Student: What surface of the DUF4280 domain-containing protein from Actinomycetes does this 65-residue minibinder cover?

Target: MSGNLVNGGTSISCPHGGRVVPASAPSSSGVRADGHPVPTAADVFTVVGCRHTVGGVRHPCATVRWTPARGGVLIDGSPVLLDTTPALCFSAALVPQGPPVVAAGASRGVSSR

Starting binder: HFYLKRIEKAFNEQGYNAIIEKKGDIVILEIYDPKTGTTITSEFELEELYDVLKILEQIFGIEFN

Here is the predicted structure of the unmutated complex.
Amino acid sequence: MSGNLVNGGTSISCPHGGRVVPASAPSSSGVRADGHPVPTAADVFTVVGCRHTVGGVRHPCATVRWTPARGGVLIDGSPVLLDTTPALCFSAALVPQGPPVVAAGASRGVSSR
Amino acid sequence: HFYLKRIEKAFNEQGYNAIIEKKGDIVILEIYDPKTGTTITSEFELEELYDVLKILEQIFGIEFN
């Protein structure tokens, strides 16, 4: 379980440059890192500003689904998210669009587990 | 192990209720924050200790030197 903790100040984007944000106030309101709330897999993440098209048709990312590994750090039973946590961005039609890009792992092509 | 007890003590000195147990190669930790009612838990292999501590340091703002 290596990686850097995702918090409310972490810059996350979809593969097309949309901004990934928590949909609402974090469920773990008492837990903060660097003054930001710490989200978990129980929180809903959405994508704002994705302009992706396929053949001229709008096909933007809308949500992110995280699949944290077993044995991570849990806040009230929900696993925290790391910049290495597997995830996929999805369109509103639930079509996978690719993994999100977390700024802490910004080195292109050299991020490994 | 004395290092696990030092970690436990560091949390308790910050006002948390921390319990860290070692069962063979598995470490089980539970950290309760009485001010917020939040419980942080983890179960991991002892070899993963430093990776887990880095996450806990980011959450709690405590350095385990």

Tutor: A patch of loops. The binder's third strand runs along the target's Gly72 to Asp76, pairing backbones with Leu74 and Asp76, and reaches Val31. Its second helix lies over the target's Met1, Ser2, Leu5, Val73 and Leu82. All structures and binding effects here come from computation, not measurement. Each round changes the parent sequence, the best binder so far, and is judged against it.

Student: The first round is T41F/S42L/Q58N. On the strand, Thr41 pairs with the target's Leu74, while Ser42 hydrogen-bonds to the Gly72 backbone and touches Val73. On the helix, Gln58 rests against Leu5 and bonds to its backbone. What's the predicted binding outcome?

Tutor: A large reduction, with no reliable placement of the binder. Leucine cannot make serine's side-chain hydrogen bond, and asparagine has less reach than glutamine, but no single change can be blamed.

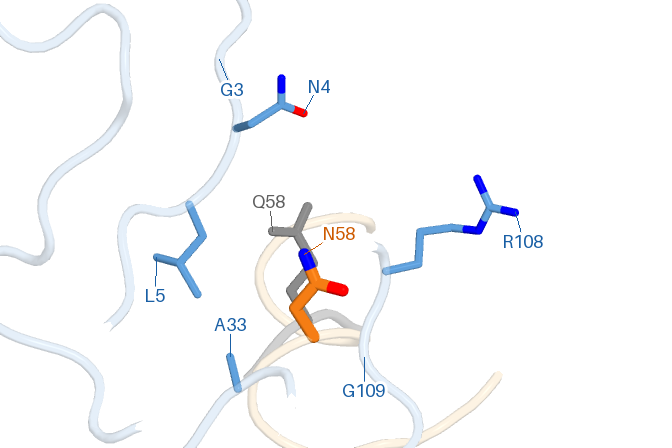
Q58N near the target's Asn4 and Leu5, with the old side chain gray, the new one orange and target residues blue. Here and below, any dashes link polar atoms that lie close in one sampled model; the text counts only contacts that most of the models share.

Student: Next is T36R/T38N/I55V. Loop residue Thr36 touches the target's Gly30, strand residue Thr38 touches Val31, and helix residue Ile55 sits against Val73 and Leu82. How does predicted binding strength respond?

Tutor: It increases, and this becomes the parent sequence. Arg36 hydrogen-bonds to the Gly30 backbone. Asn38 keeps Val31 and bonds to Asp76, while Val55 keeps its hydrophobic partners and adds Met1. The added polar contacts may help, though the credit belongs to the set.

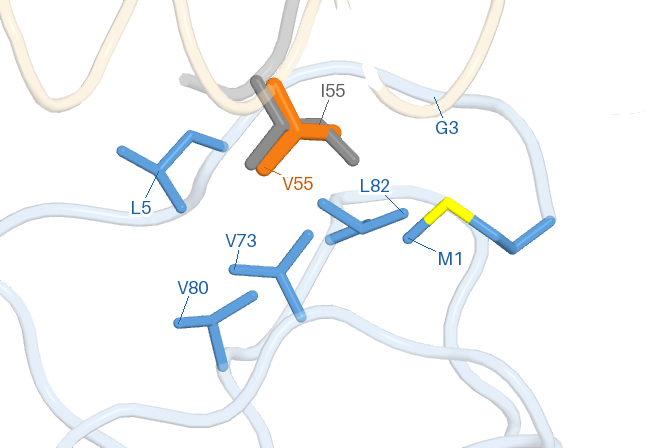
I55V among the target's Met1, Val73 and Leu82.

Student: How would you rate L56Y, where the helix leucine leans on the target's Val73?

Tutor: Harmful, the prediction says. Tyr56 still meets Val73 and the binder's Asn38 gains contact with Asp76, but its Ser42 loses the bond to Gly72. The larger ring may nudge the neighbouring strand out of place.

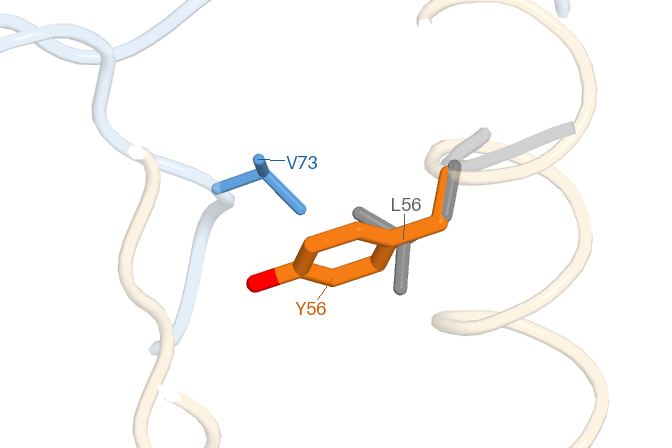
L56Y beside the target's Val73.

Student: S42E alone replaces the serine that bonds to the target's Gly72 backbone and touches Val73. What outcome is expected?

Tutor: A large reduction, and the binder finds no dependable position. Glutamate is longer, charged and normally unable to donate a hydrogen bond. Since the leucine-containing variant also fares badly, this spot probably needs a small polar side chain.

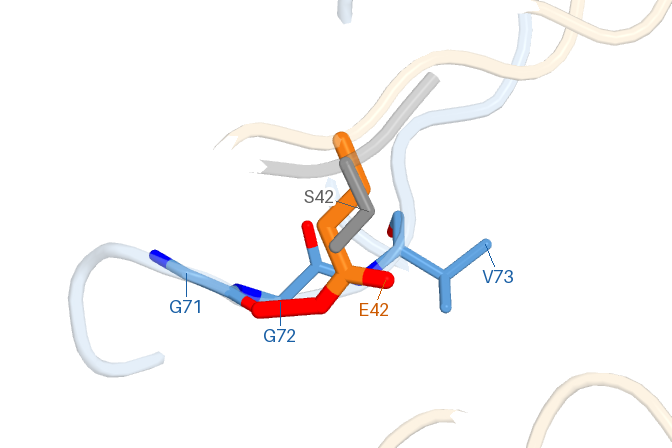
S42E by the target's Gly71, Gly72 and Val73.

Student: In R36K/E43Q/D51T, Arg36 starts out bonded to the target's Gly30 backbone, strand residue Glu43 grazes Gly71, and helix residue Asp51 touches Met1 and Ser2. What is the modelled impact?

Tutor: Binding strength decreases. Gln43 and Thr51 keep their predecessors' contacts, but Lys36 only brushes Gly30. Arginine's broad guanidinium group may reach that backbone more readily, although the other changes could contribute.

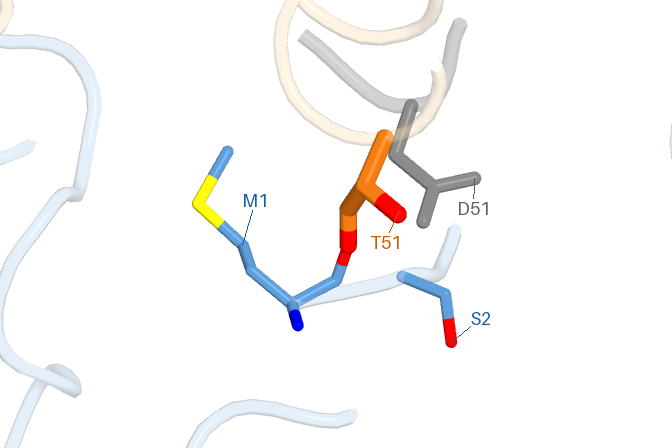
D51T next to the target's Met1 and Ser2.

Student: Rate I59W. This helix isoleucine lies against the target's Leu5.

Tutor: Very harmful, most likely. Trp59 leaves Leu5 for Val31, Arg32, Ala33 and Ile75. The binder's Asn38 trades Val31 for Ile75, and its Phe44 settles against Gly71. The bulky ring seems to rearrange the interface, so touching more residues need not mean a better fit.

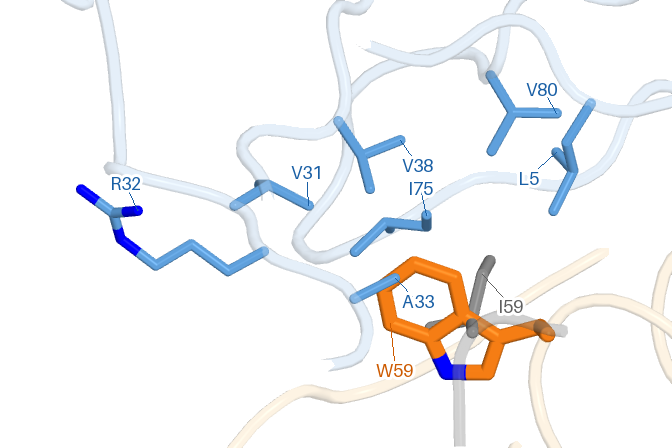
I59W amid the target's Leu5, Val31, Ala33 and Ile75.

Student: E48D shortens a loop glutamate that hydrogen-bonds to the backbone of the target's Met1. What's the computed outcome?

Tutor: An improvement, so Asp48 joins the parent sequence. It makes no lasting target contact itself, but the binder's Asp51 now bonds to the Met1 backbone. Perhaps the shorter side chain makes way for that neighbour.

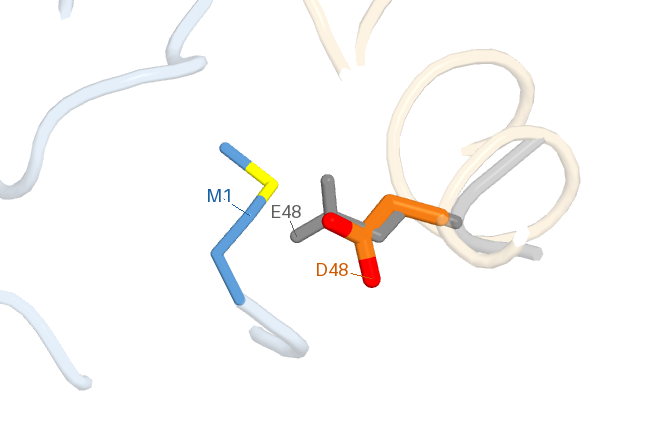
E48D near the target's Met1.

Student: Asn38 touches the target's Val31 and bonds to Asp76. What should N38D do to binding strength?

Tutor: It is predicted to decrease. Asp38 still meets Val31, but puts a negative charge beside Asp76. The shape is nearly unchanged, so the likely cause is swapping a hydrogen-bond donor for repulsion.

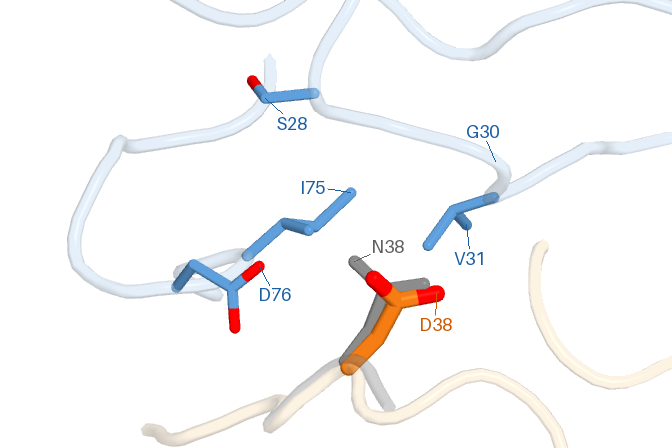
N38D near the target's Val31 and Asp76.

Student: How does N38V/L56F/Q58Y rate? Asn38 holds the target's Val31 and Asp76, Leu56 meets Val73, and Gln58 touches Leu5 and bonds to its backbone.

Tutor: Strongly harmful, by prediction. Val38 touches both partners without the hydrogen bond, and Phe56 stays on Val73. Tyr58 loses the Leu5 bond but spreads to Ala33, Asp34 and Arg108, bonding to Asn7 and Asp34. The binder's Asp51 loses its Met1 bond, and its Val55 leaves Leu82. Two new rings may displace the helix, though their effects can't be separated from that of Val38.

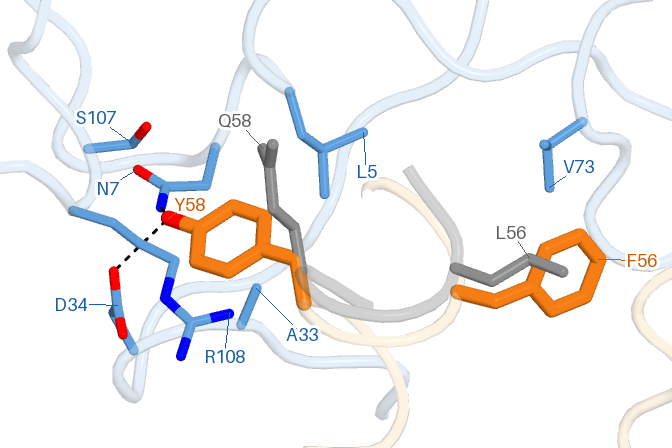
Q58Y and L56F with the target's Leu5, Asn7, Asp34 and Val73.

Student: I40F changes a strand residue resting on the target's Ile75. What's the predicted outcome?

Tutor: An improvement, carried into the parent sequence. Phe40 spans Ile75 and Val31, plausibly filling hydrophobic space between two target loops. The binder's Asp51 loses its bond to Met1, so that bond appears dispensable.

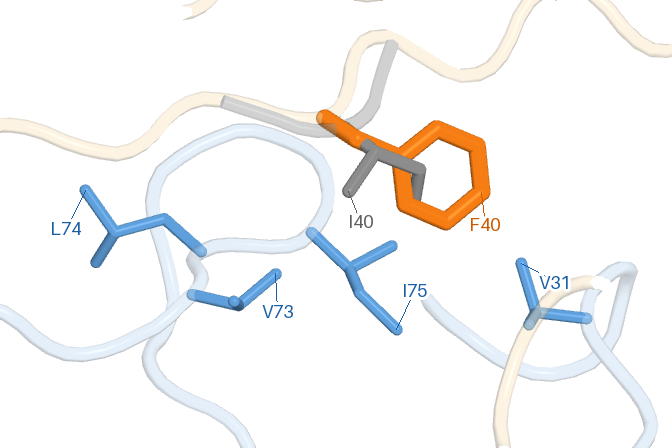
I40F with the target's Val31 and Ile75.

Student: Now Y16E/T39A/E43L. Loop residue Tyr16 has no steady partner on the target, strand residue Thr39 bonds to Asp76 through its backbone, and Glu43 skims Gly71. What is the impact?

Tutor: Predicted binding strength falls sharply. Ala39 keeps the backbone bonds, Leu43 still skims Gly71, and Glu16 stays clear, so the contacts don't explain it. The binder's own fold may suffer, as alanine favors strands less than threonine does.

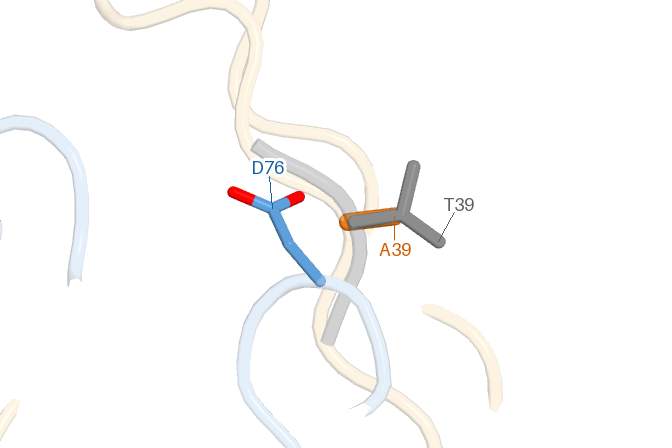
T39A beside the target's Asp76.

Student: Rate N38S/F40I/V55I. Asn38 engages the target's Val31 and Asp76, Phe40 covers Val31 and Ile75, and Val55 meets Val73 and Leu82.

Tutor: Very harmful, most likely. Ser38 loses the Asp76 bond, and both it and Ile40 make only glancing contact. Ile55 adds Met1, but the binder's Gln58 loses a bond to Asn4 present in the parent sequence. Undoing I40F probably accounts for part of the drop.

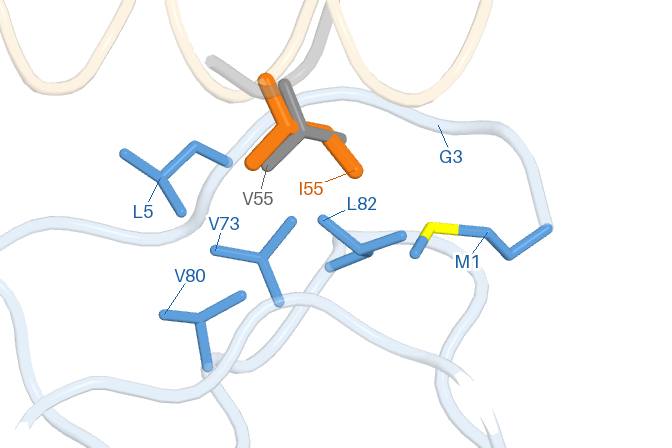
V55I among the target's Met1, Val73 and Leu82.

Student: What outcome is modelled for I59H, again replacing the isoleucine against the target's Leu5?

Tutor: A large reduction. His59 still touches Leu5 and the binder's Gln58 gains contact with Asn4, but its Asn38 and Phe40 both lose Val31. Together with the tryptophan result, this suggests that rings fit this hydrophobic spot less well than a branched aliphatic side chain.

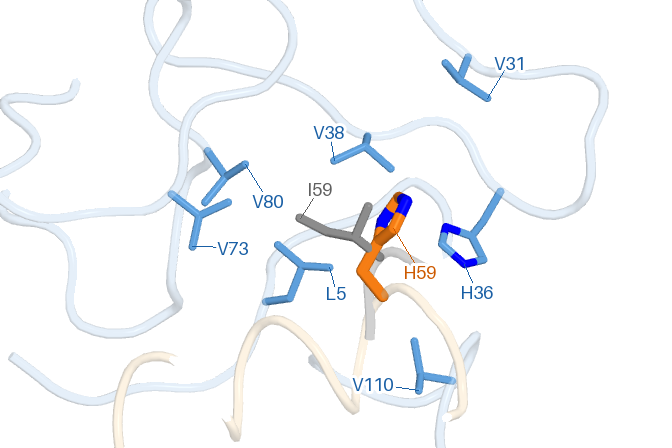
I59H near the target's Leu5, Val31 and Val73.

Student: Strand residue Phe44 lies against the target's Gly71. How does F44L affect binding strength?

Tutor: It decreases in the model. Leu44 hardly reaches Gly71, and the binder's Gln58 loses its Asn4 bond. Glycine exposes bare backbone, which a flat group may cover better than leucine's forked tip.

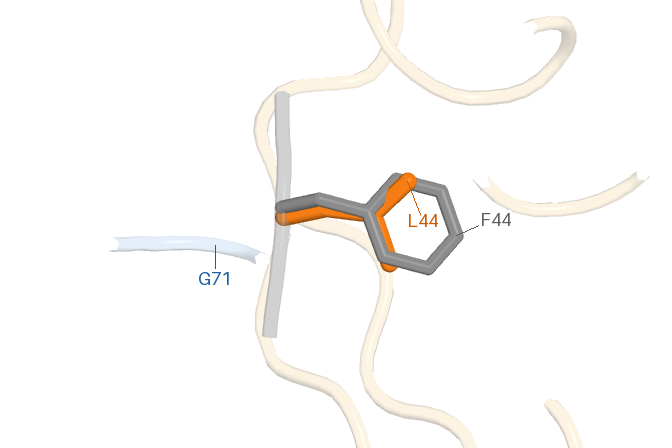
F44L beside the target's Gly71.

Student: How would you rate Y16I, given that Tyr16 makes no steady target contact?

Tutor: Harmful, the prediction suggests. Ile16 makes none either, while the binder's Arg36 gains a bond to the Arg32 backbone and its Asn38 meets Ile75. Those gains don't explain a loss; the ring may support the binder's own structure.

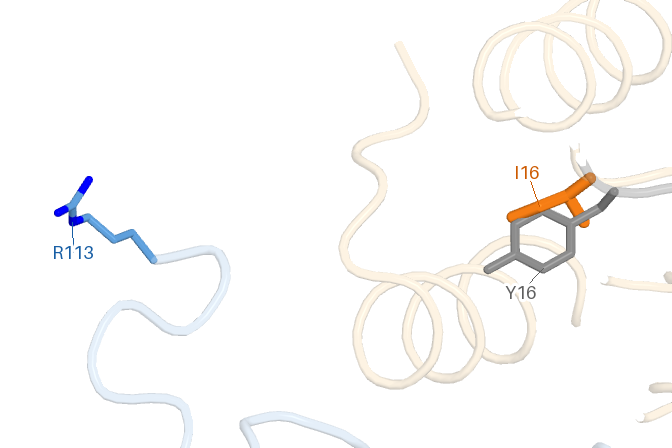
Y16I with the target's Arg113.

Student: E57D shortens a helix residue that also lacks a steady target partner. What's the expected outcome?

Tutor: No meaningful shift, and the parent sequence stays. Asp57 keeps the charge and remains away from the target. New bonds from the binder's Asn38 to the Ser28 backbone and from its Lys54 to Asn4 bring no evident benefit.

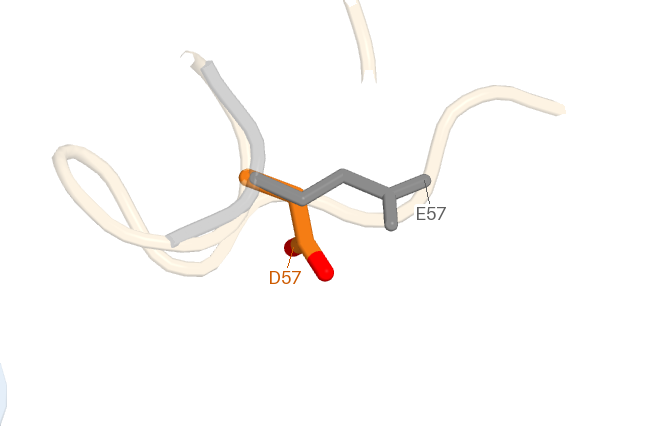
E57D, with no target residue close enough to draw.

Student: And the impact of F44N, on the phenylalanine against the target's Gly71?

Tutor: Predicted binding strength is about the same, so Phe44 stays. Asn44 keeps the Gly71 contact, perhaps because its amide is also flat. The binder's Asn38 gains a Ser28 backbone bond, and its Gln58 loses the Asn4 bond. That loss occurs with leucine too, so it probably doesn't explain leucine's drop.

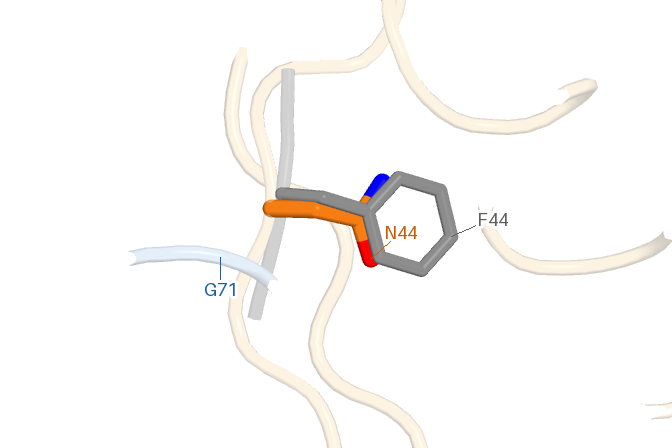
F44N beside the target's Gly71.

Student: Rate Q14E/T39K/Q58M. Gln14, on the first helix, has no steady target contact. Thr39 pairs with the target's Asp76, and Gln58 bonds to Asn4 and the Leu5 backbone.

Tutor: Likely harmful. Glu14 stays clear, and Lys39 keeps the backbone pairing without forming a salt bridge to Asp76. Met58 touches Asn4 and Leu5 but bonds to neither. Losing the amide is a plausible cause, though it isn't isolated.

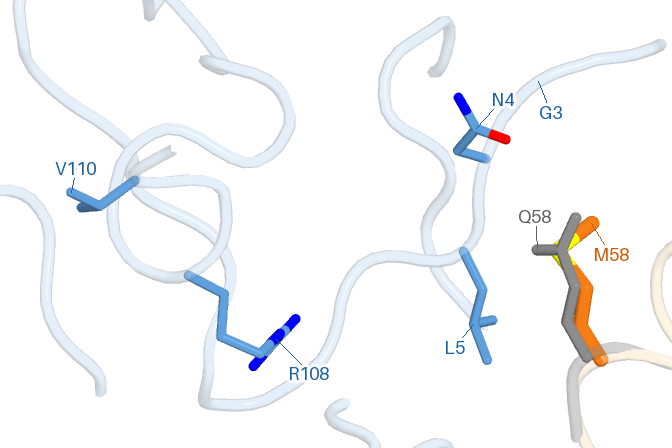
Q58M near the target's Asn4 and Leu5.

Student: Y16F removes the hydroxyl from Tyr16, which has no steady hold on the target. What's the computed outcome?

Tutor: No meaningful shift, so it isn't kept. Phe16 also has no lasting contact. Since isoleucine and the glutamate-containing variant fare worse, the ring seems to matter more than the hydroxyl.

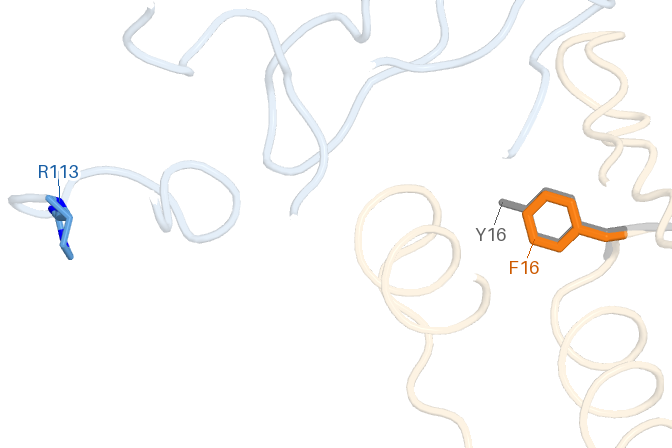
Y16F with the target's Arg113.

Student: Which design is best overall?

Tutor: The one carrying T36R/T38N/I40F/E48D/I55V. Its predicted binding is far better than the starting binder's, and its interface is modelled with confidence.

Final binder: HFYLKRIEKAFNEQGYNAIIEKKGDIVILEIYDPKRGNTFTSEFELEDLYDVLKVLEQIFGIEFN

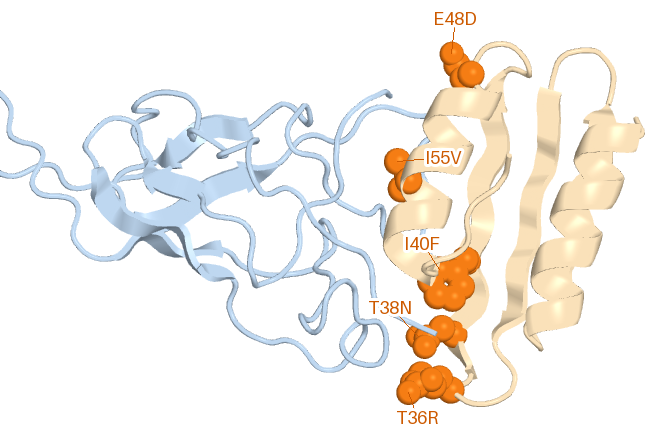
The final complex, with the target pale blue, the binder pale orange and the changed side chains as orange spheres.

Student: So what does this target want from a binder?

Tutor: The predictions favor a strand whose positions 39 and 41 pair backbones with the target's Asp76 and Leu74. Along it, they favor a neutral hydrogen-bond donor at 38 for Asp76, phenylalanine at 40 across Val31 and Ile75, a small serine at 42 for Gly72, and a flat side chain at 44 over Gly71. Arginine at 36 reaches the Gly30 backbone.

On the helix, they favor aliphatic residues at 55, 56 and 59 against the target's Val73, Leu82 and Leu5, with Gln58 bonding to Asn4 and Leu5, and Asp51 beside Met1 and Ser2. The support for positions 36, 51, 55 and 58 comes from combined changes, so it is less certain. Away from direct contact, aspartate at 48 and an aromatic at 16 are preferred.

The predictions argue against negative charge at 38, a long side chain at 42, and rings at 56 or 59.